Client: The target is a monooxygenase from Apibacter: MILIQLSFDFPPSMMGEELVKVGKDLADSINNEAGFISKIWTENPETGKAGGIYLFENKETAENYMDMHAKRIQGLGIEKFDVQYFSVNETLSKINRGI

The starting binder is: SREERDKELMIRMLKNRIAHVRRLLREGEIDEEEARGIIEFIREIIRELRRARPGDEEMRRRAVRMFTRLMRLILRIQ

Folding the sequences together gives this model.
């Protein structure tokens, strides 16, 4: 199980309800991606950061999705973003219902 | 200020989108008429954002609505 941590600068006025308007169809579509488990959409209006926490079954499906999604993000005008990959400690994460 | 940072981030994204559209034109993905139309719409949004003085909520909300519309169109085309 692989976790992706995505972060980028994003206008606070485009967060909350505006992000829902923009992102709902994208949120629906990711449910059909190979290896996708879940996503938590993240935003912080105080720092001007947005992004997501993704869970995928394996690194191949995680990388395949993020390679395509990175191009999508660039198309929105977001050229600088941070992507980090982590293995999930499943034993510990299940204790706290993280998975 | 948060309002100024918000405007700065929106304008930066819009300028980056113009650069992206110009790249698509250079690569033959879109023609000159398409590129011109998209760039002019983006420039209108930038102009609205720059006209909005601090505290002018009506003008700011209009610019945000235009920005949201642009982003939805970009995501549907992909």
């Amino acid at each position: 199980m692989i976790l992706i941590q995505l972060s980028f600068d994003f206008p606070p006025s485009m967060m909350g309800e505006e992000l829902v308007k923009v992102g709902k169809d994208l949120a629906d579509s990711i449910n059909n991606e190979a290896g996708f488990i879940s996503k938590i959409w993240t935003e912080n209006p105080e720092t001007g950061k947005a992004g997501g926490i993704y869970l995928f079954e394996n690194k191949e499906t995680a990388e395949n999705y993020m390679d395509m999604h990175a191009k999508r993000i660039q198309g929105l005008g977001i050229e600088k973003f941070d992507v980090q990959y982590f293995s999930v400690n499943e034993t510990l994460s299940k204790i706290n219902r993280g998975i | 200020s948060r309002e100024e940072r918000d405007k700065e981030l929106m304008i930066r994204m819009l300028k980056n989108r113009i650069a992206h559209v110009r790249r698509l034109l250079r690569e033959g993905e879109i023609d000159e008429e398409e590129a011109r139309g998209i760039i002019e719409f983006i420039r209108e949004i930038i102009r609205e954002l720059r006209r909005a003085r601090p505290g002018d909520e009506e003008m700011r909300r209009r610019a945000v609505r235009m920005f949201t519309r642009l982003m939805r169109l970009i995501l549907r085309i992909q």

Consultant: Every structure and binding effect described here is a computational prediction, not a measurement.

Client: With R5E, D6Y and L75V, does the binder become less sticky?

Consultant: Binder Arg5 pairs with target Asp9, Asp6 hydrogen-bonds to target Ser13, and Leu75 rests against target Val22, Arg72 and Leu76. Yes, it is predicted to be far less sticky. Glu5 and Val75 make no lasting contact, and Tyr6 loses the Ser13 bonds. Charge repulsion and lost packing may both contribute.

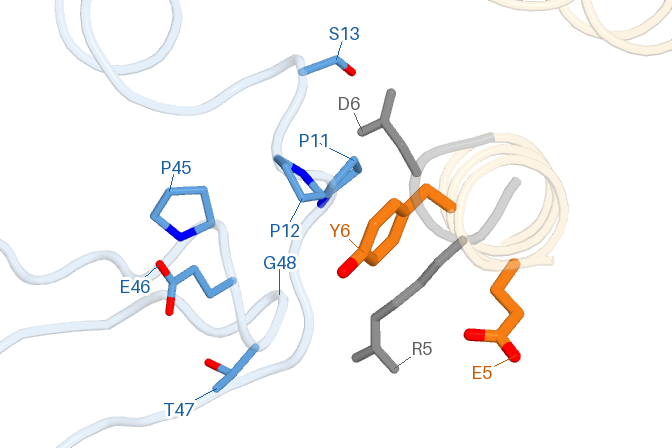
D6Y and R5E near target Pro12, Ser13 and Thr47, with old side chains gray, new ones orange and target residues blue. Only one of the repeated predictions is pictured each time, with dashes for its possible hydrogen bonds; the discussion ignores those that don't recur across predictions.

Client: Do R5N, N16S and R72E make it a weaker binder?

Consultant: Besides Arg5's salt bridge, these affect Asn16, bonded to target Gly77's backbone, and binder Arg72, lying on target Lys21 and Val22. Yes, it is modelled as weaker. Ser16 bonds to target Glu79 instead, Glu72 keeps only Val22, and Asn5 disengages. The missing salt bridge is one plausible cost.

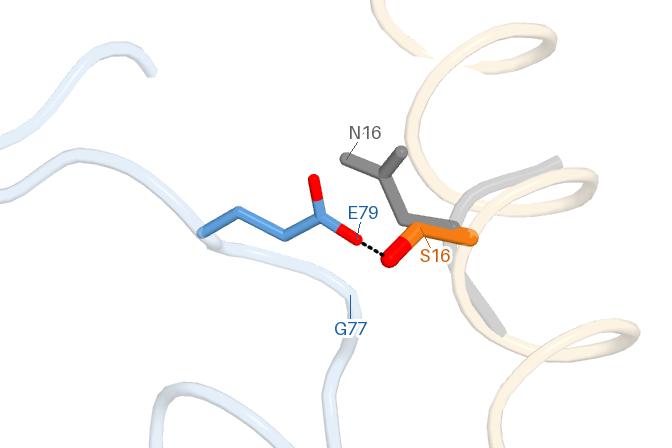
N16S beside target Gly77 and Glu79.

Client: Does the mutant with R17Y, V64A, F67H and M71I hold on as well as before?

Consultant: Arg17 bonds to target Gly75's backbone, Val64 meets target Glu18, Phe67 covers target Met14, and Met71 reaches target Phe10, Val22 and Leu76. No, its predicted hold is weaker. Tyr17 loses the hydrogen bond and Ile71 misses Phe10, perhaps because isoleucine is shorter and branched.

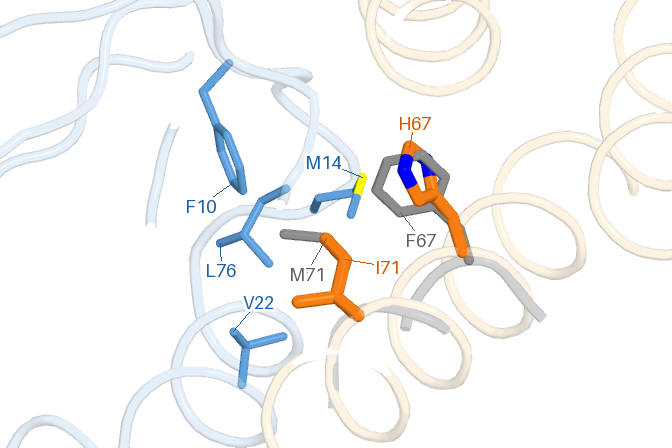
M71I and F67H among target Phe10, Met14, Val22 and Leu76.

Client: Is it less sticky with R2I, M13K and V64T?

Consultant: Arg2 grazes target Pro45 and Glu46, Val64 meets target Glu18, and Met13 nestles among target Phe10, Pro11, Gly77 and Ile78. Yes, predicted stickiness falls sharply. No reliable bound arrangement emerges, but placing lysine's charge in that nonpolar patch is a likely cause.

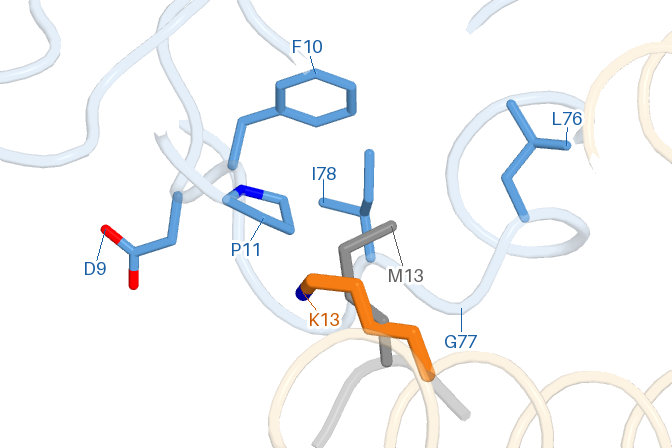
M13K with target Phe10, Pro11, Gly77 and Ile78.

Client: Would R2N, D6I, T68H and R72I weaken binding?

Consultant: Arg2 is peripheral, Asp6 bonds to target Ser13, and Thr68 bonds to target Glu18 while sharing target Lys21 and Val22 with binder Arg72. Yes, computed binding is weaker. Ile6's side chain cannot hydrogen-bond, His68 shifts toward Ser13, and Ile72 touches only Val22. Disturbed polar contacts may explain the loss.

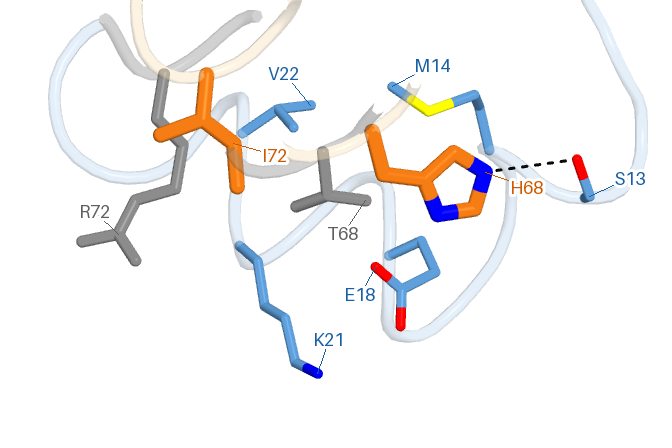
T68H and R72I near target Ser13, Glu18, Lys21 and Val22.

Client: Does it hold on as well with R5N, L9V, R17H and Q78D?

Consultant: Arg5 and Leu9 both meet target Asp9, Arg17 bonds to target Gly75, and Gln78 leans on target Arg72. No, it is expected to hold less well. His17 preserves the backbone bond and Val9 sits on target Phe10 and Pro11, but Asn5 and Asp78 disengage. Losing Asp9 again looks costly.

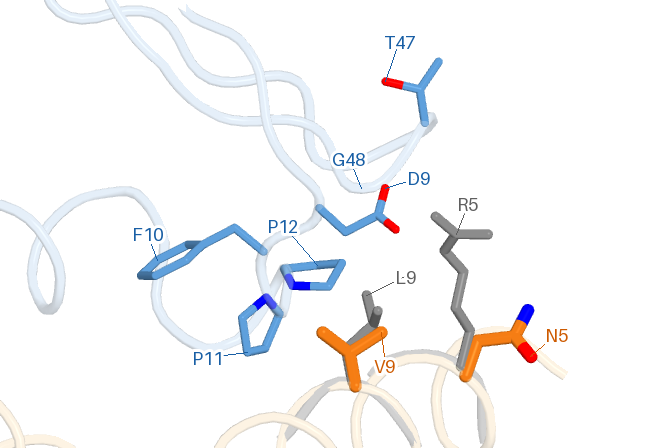
L9V and R5N near target Asp9, Phe10, Pro11 and Thr47.

Client: Do R2K, V64T and F67M reduce stickiness?

Consultant: The old residues brush target Glu46 and touch target Glu18 and Met14, respectively. No, predicted stickiness is about equal, so the starting design remains the baseline. Lys2 forms a salt bridge with Glu46, while Thr64 and Met67 keep their predecessors' partners, suggesting these positions tolerate some change.

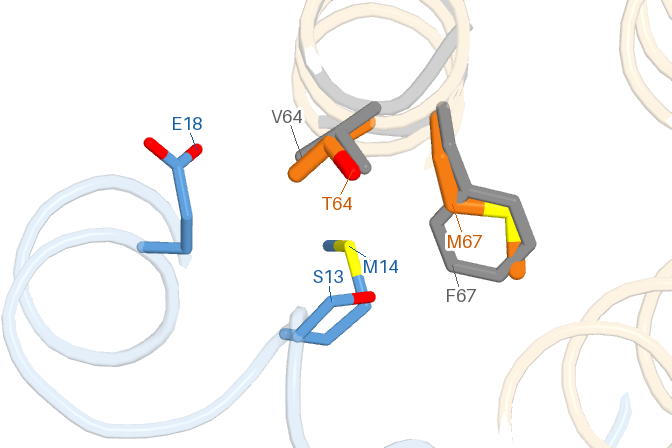
V64T and F67M beside target Ser13, Met14 and Glu18.

Client: Is the mutant with D6H, M13I, K15Q and F67M a weaker binder?

Consultant: Asp6 bonds to target Ser13, Met13 fills the patch around target Phe10, Lys15 has no regular partner, and Phe67 covers target Met14. Yes, it is predicted to be much weaker. His6 loses Ser13, and Ile13 touches only target Pro11 and Gly77. The lost hydrogen bonds could loosen the first helix, so isoleucine itself need not be responsible.

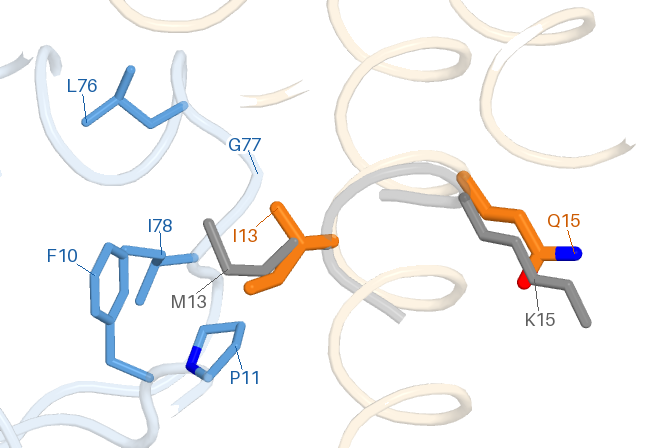
M13I and K15Q with target Phe10, Pro11, Gly77 and Ile78.

Client: Is the grip maintained with H20R, F67L and L75W?

Consultant: His20 touches target Gly75, Phe67 target Met14, and Leu75 target Val22, Arg72 and Leu76. No, the modelled grip is far poorer. Arg20 and Leu67 keep those partners, but Trp75 trades Val22 for target Leu26. Its large ring may fit poorly between the target's helices.

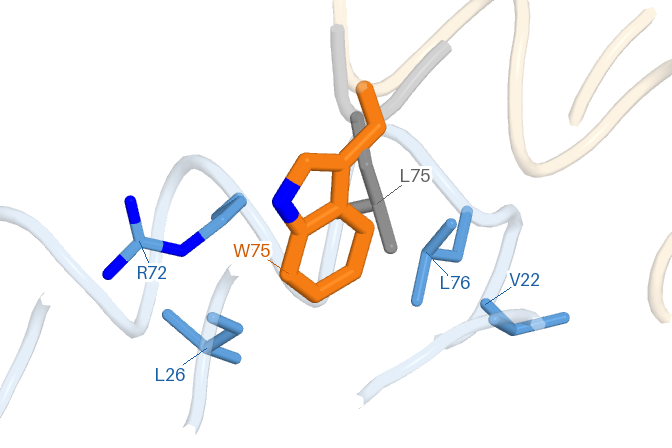
L75W among target Val22, Leu26, Arg72 and Leu76.

Client: Does stickiness drop with D6N, F67L, I74A and Q78L?

Consultant: The original residues contact target Ser13, Met14, Leu76 and Arg72, in that order. Yes, it is predicted to drop. Asn6 retains the Ser13 bonds, but Ala74 hardly reaches Leu76, and binder Met13 loses target Gly77 and Ile78. Thinner packing along that stretch seems a likely reason.

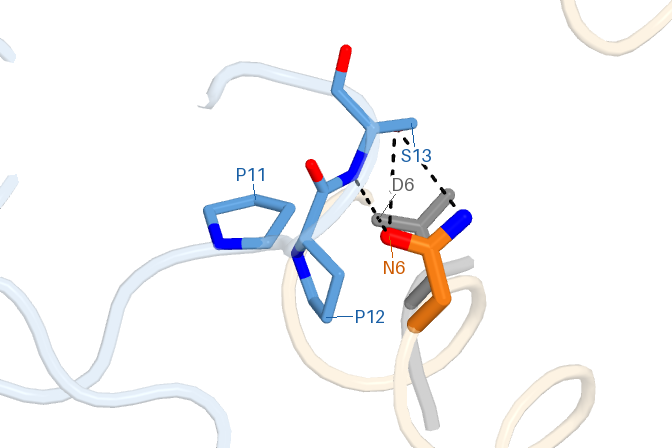
D6N beside target Pro11, Pro12 and Ser13.

Client: Do R2N, M13E and L75R give a weaker binder?

Consultant: Arg2 sits at the rim, while Met13 and Leu75 cover nonpolar surfaces around target Phe10 and Val22. Yes, computed binding is far weaker. The binder has no dependable placement, probably because burying two new charges means stripping away their water.

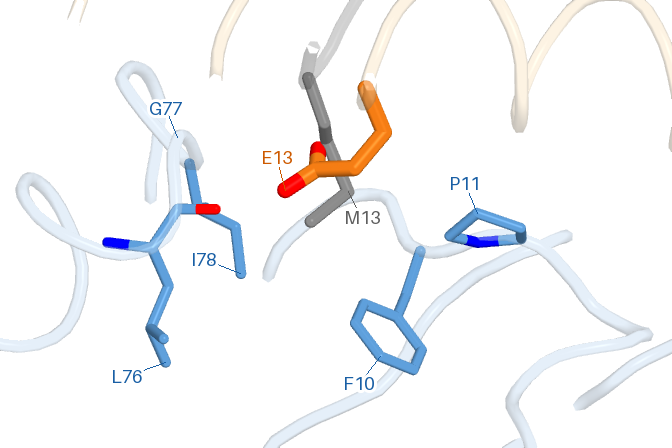
M13E with target Phe10, Pro11, Gly77 and Ile78.

Client: With M13Y, M71Y, I74H and Q78D, does it hold on as well?

Consultant: Met13 and Met71 share target Phe10, Ile74 touches target Leu76, and Gln78 meets target Arg72. No, its predicted hold is much worse. The complex is too uncertain to read contacts from, though rigid tyrosines may not fit where flexible methionines do.

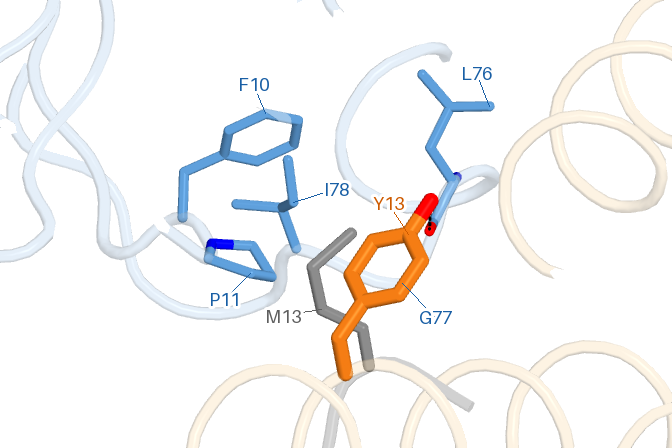
M13Y with target Phe10, Pro11, Leu76 and Ile78.

Client: Do D6N, M10F, R17A and T68D leave it less sticky?

Consultant: Met10 touches target Pro11, while Asp6, Arg17 and Thr68 hydrogen-bond to target Ser13, Gly75 and Glu18. Yes, it is modelled as far less sticky. Binder Phe10 adds contact with target Met14, but the hydrogen bonds at all three polar positions disappear, which probably outweighs that gain.

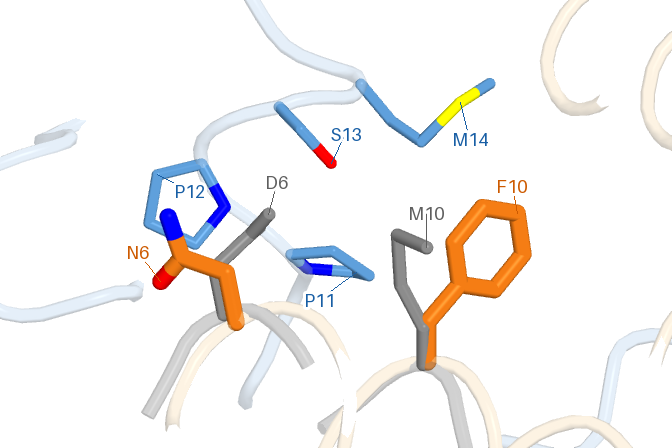
D6N and M10F near target Pro11, Ser13 and Met14.

Client: Is binding weaker with R2Y, M71V and R76H?

Consultant: Arg2 skims target Glu46, Arg76 has no stable partner, and Met71 spans target Phe10, Val22 and Leu76. Yes, predicted binding is much weaker. Tyr2 finds target Pro12, but Val71 reaches only Val22. Valine's shorter reach probably leaves a hydrophobic gap.

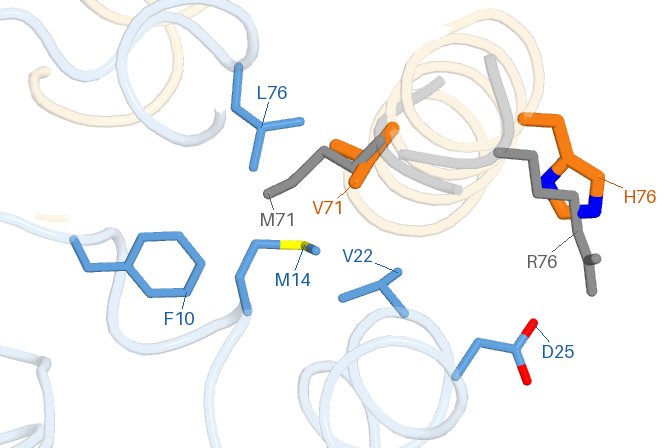
M71V and R76H with target Phe10, Val22, Asp25 and Leu76.

Client: Does the mutant with R2K, E4R, R60M and R72I hold on as well?

Consultant: Arg2 skims target Glu46, Glu4 and Arg60 lack lasting contacts, and binder Arg72 lies on target Lys21 and Val22. Yes, it is predicted to hold even better, and all four edits enter the baseline. Ile72 keeps both partners, and Met60 just brushes target Ser13. Removing positive charge beside Lys21 might help, but R72I also appears in an earlier, poorer mutant, and the contacts do not clearly explain the gain.

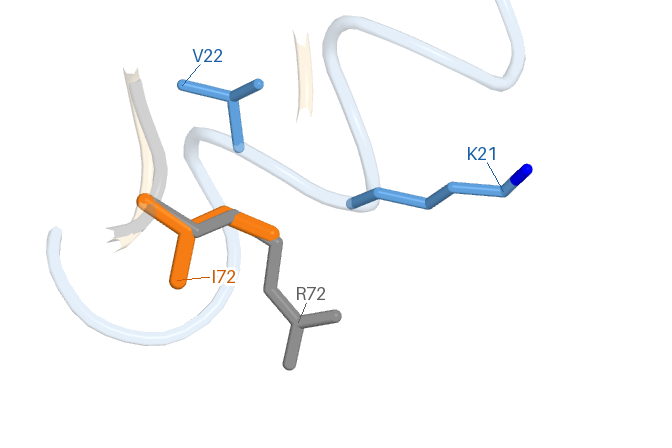
R72I beside target Lys21 and Val22.

Client: On that baseline, do M13I, E48I and F67M make it less sticky?

Consultant: Met13 touches target Phe10, Pro11, Gly77 and Ile78, Glu48 has no regular partner, and Phe67 covers target Met14. No, it is predicted to be stickier, so these edits are kept. Ile13 and Met67 preserve those contacts, Ile48 stays unengaged, and binder Arg12 gains a salt bridge with target Asp9. M13I and F67M fare badly alongside D6H and K15Q, so context, perhaps retaining Asp6, seems to matter. No single edit can take the credit.

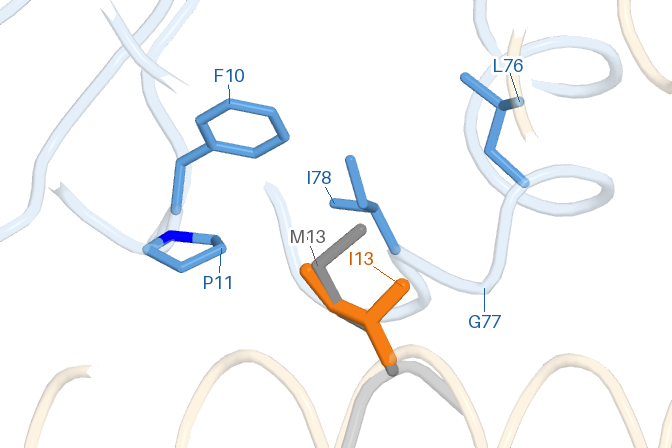
M13I among target Phe10, Pro11, Gly77 and Ile78.

Client: Which design is best overall?

Consultant: The one carrying R2K, E4R, M13I, E48I, R60M, F67M and R72I, predicted to bind far better than the start: SKERRDKELMIRILKNRIAHVRRLLREGEIDEEEARGIIEFIREIIRILRRARPGDEEMMRRAVRMMTRLMILILRIQ

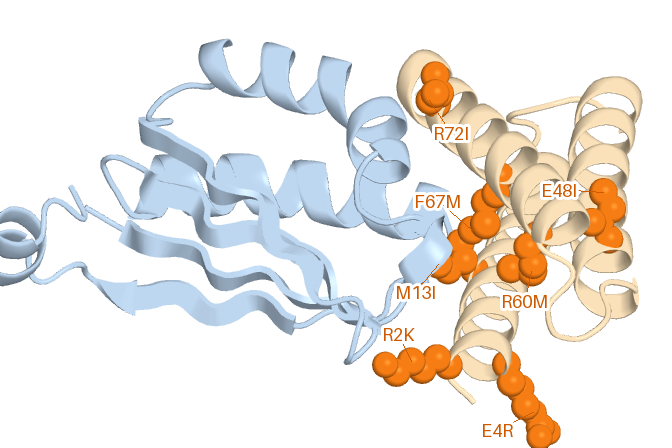
The final complex, with the target pale blue, the binder pale orange and side chains that differ from the start as orange spheres.

Client: What does this target want from a binder?

Consultant: The predictions favor a nonpolar core on the binder's first and third helices: methionine or isoleucine at 13 against target Phe10 and Pro11, a long, flexible Met71, and Ile74 and Leu75 over target Leu76. Position 67 accepts phenylalanine or methionine, and 72 accepts isoleucine.

Around that core, they favor binder Arg5 and Arg12 pairing with target Asp9, Asp6 bonding to target Ser13, Thr68 to target Glu18, and Asn16 and Arg17 to the target backbone at Gly77 and Gly75. They disfavor charge or tyrosine at binder position 13, short branched residues at 71, shrinking, enlarging or charging Leu75, and giving up the polar anchors. Because every mutant combines edits, each of these preferences remains an inference.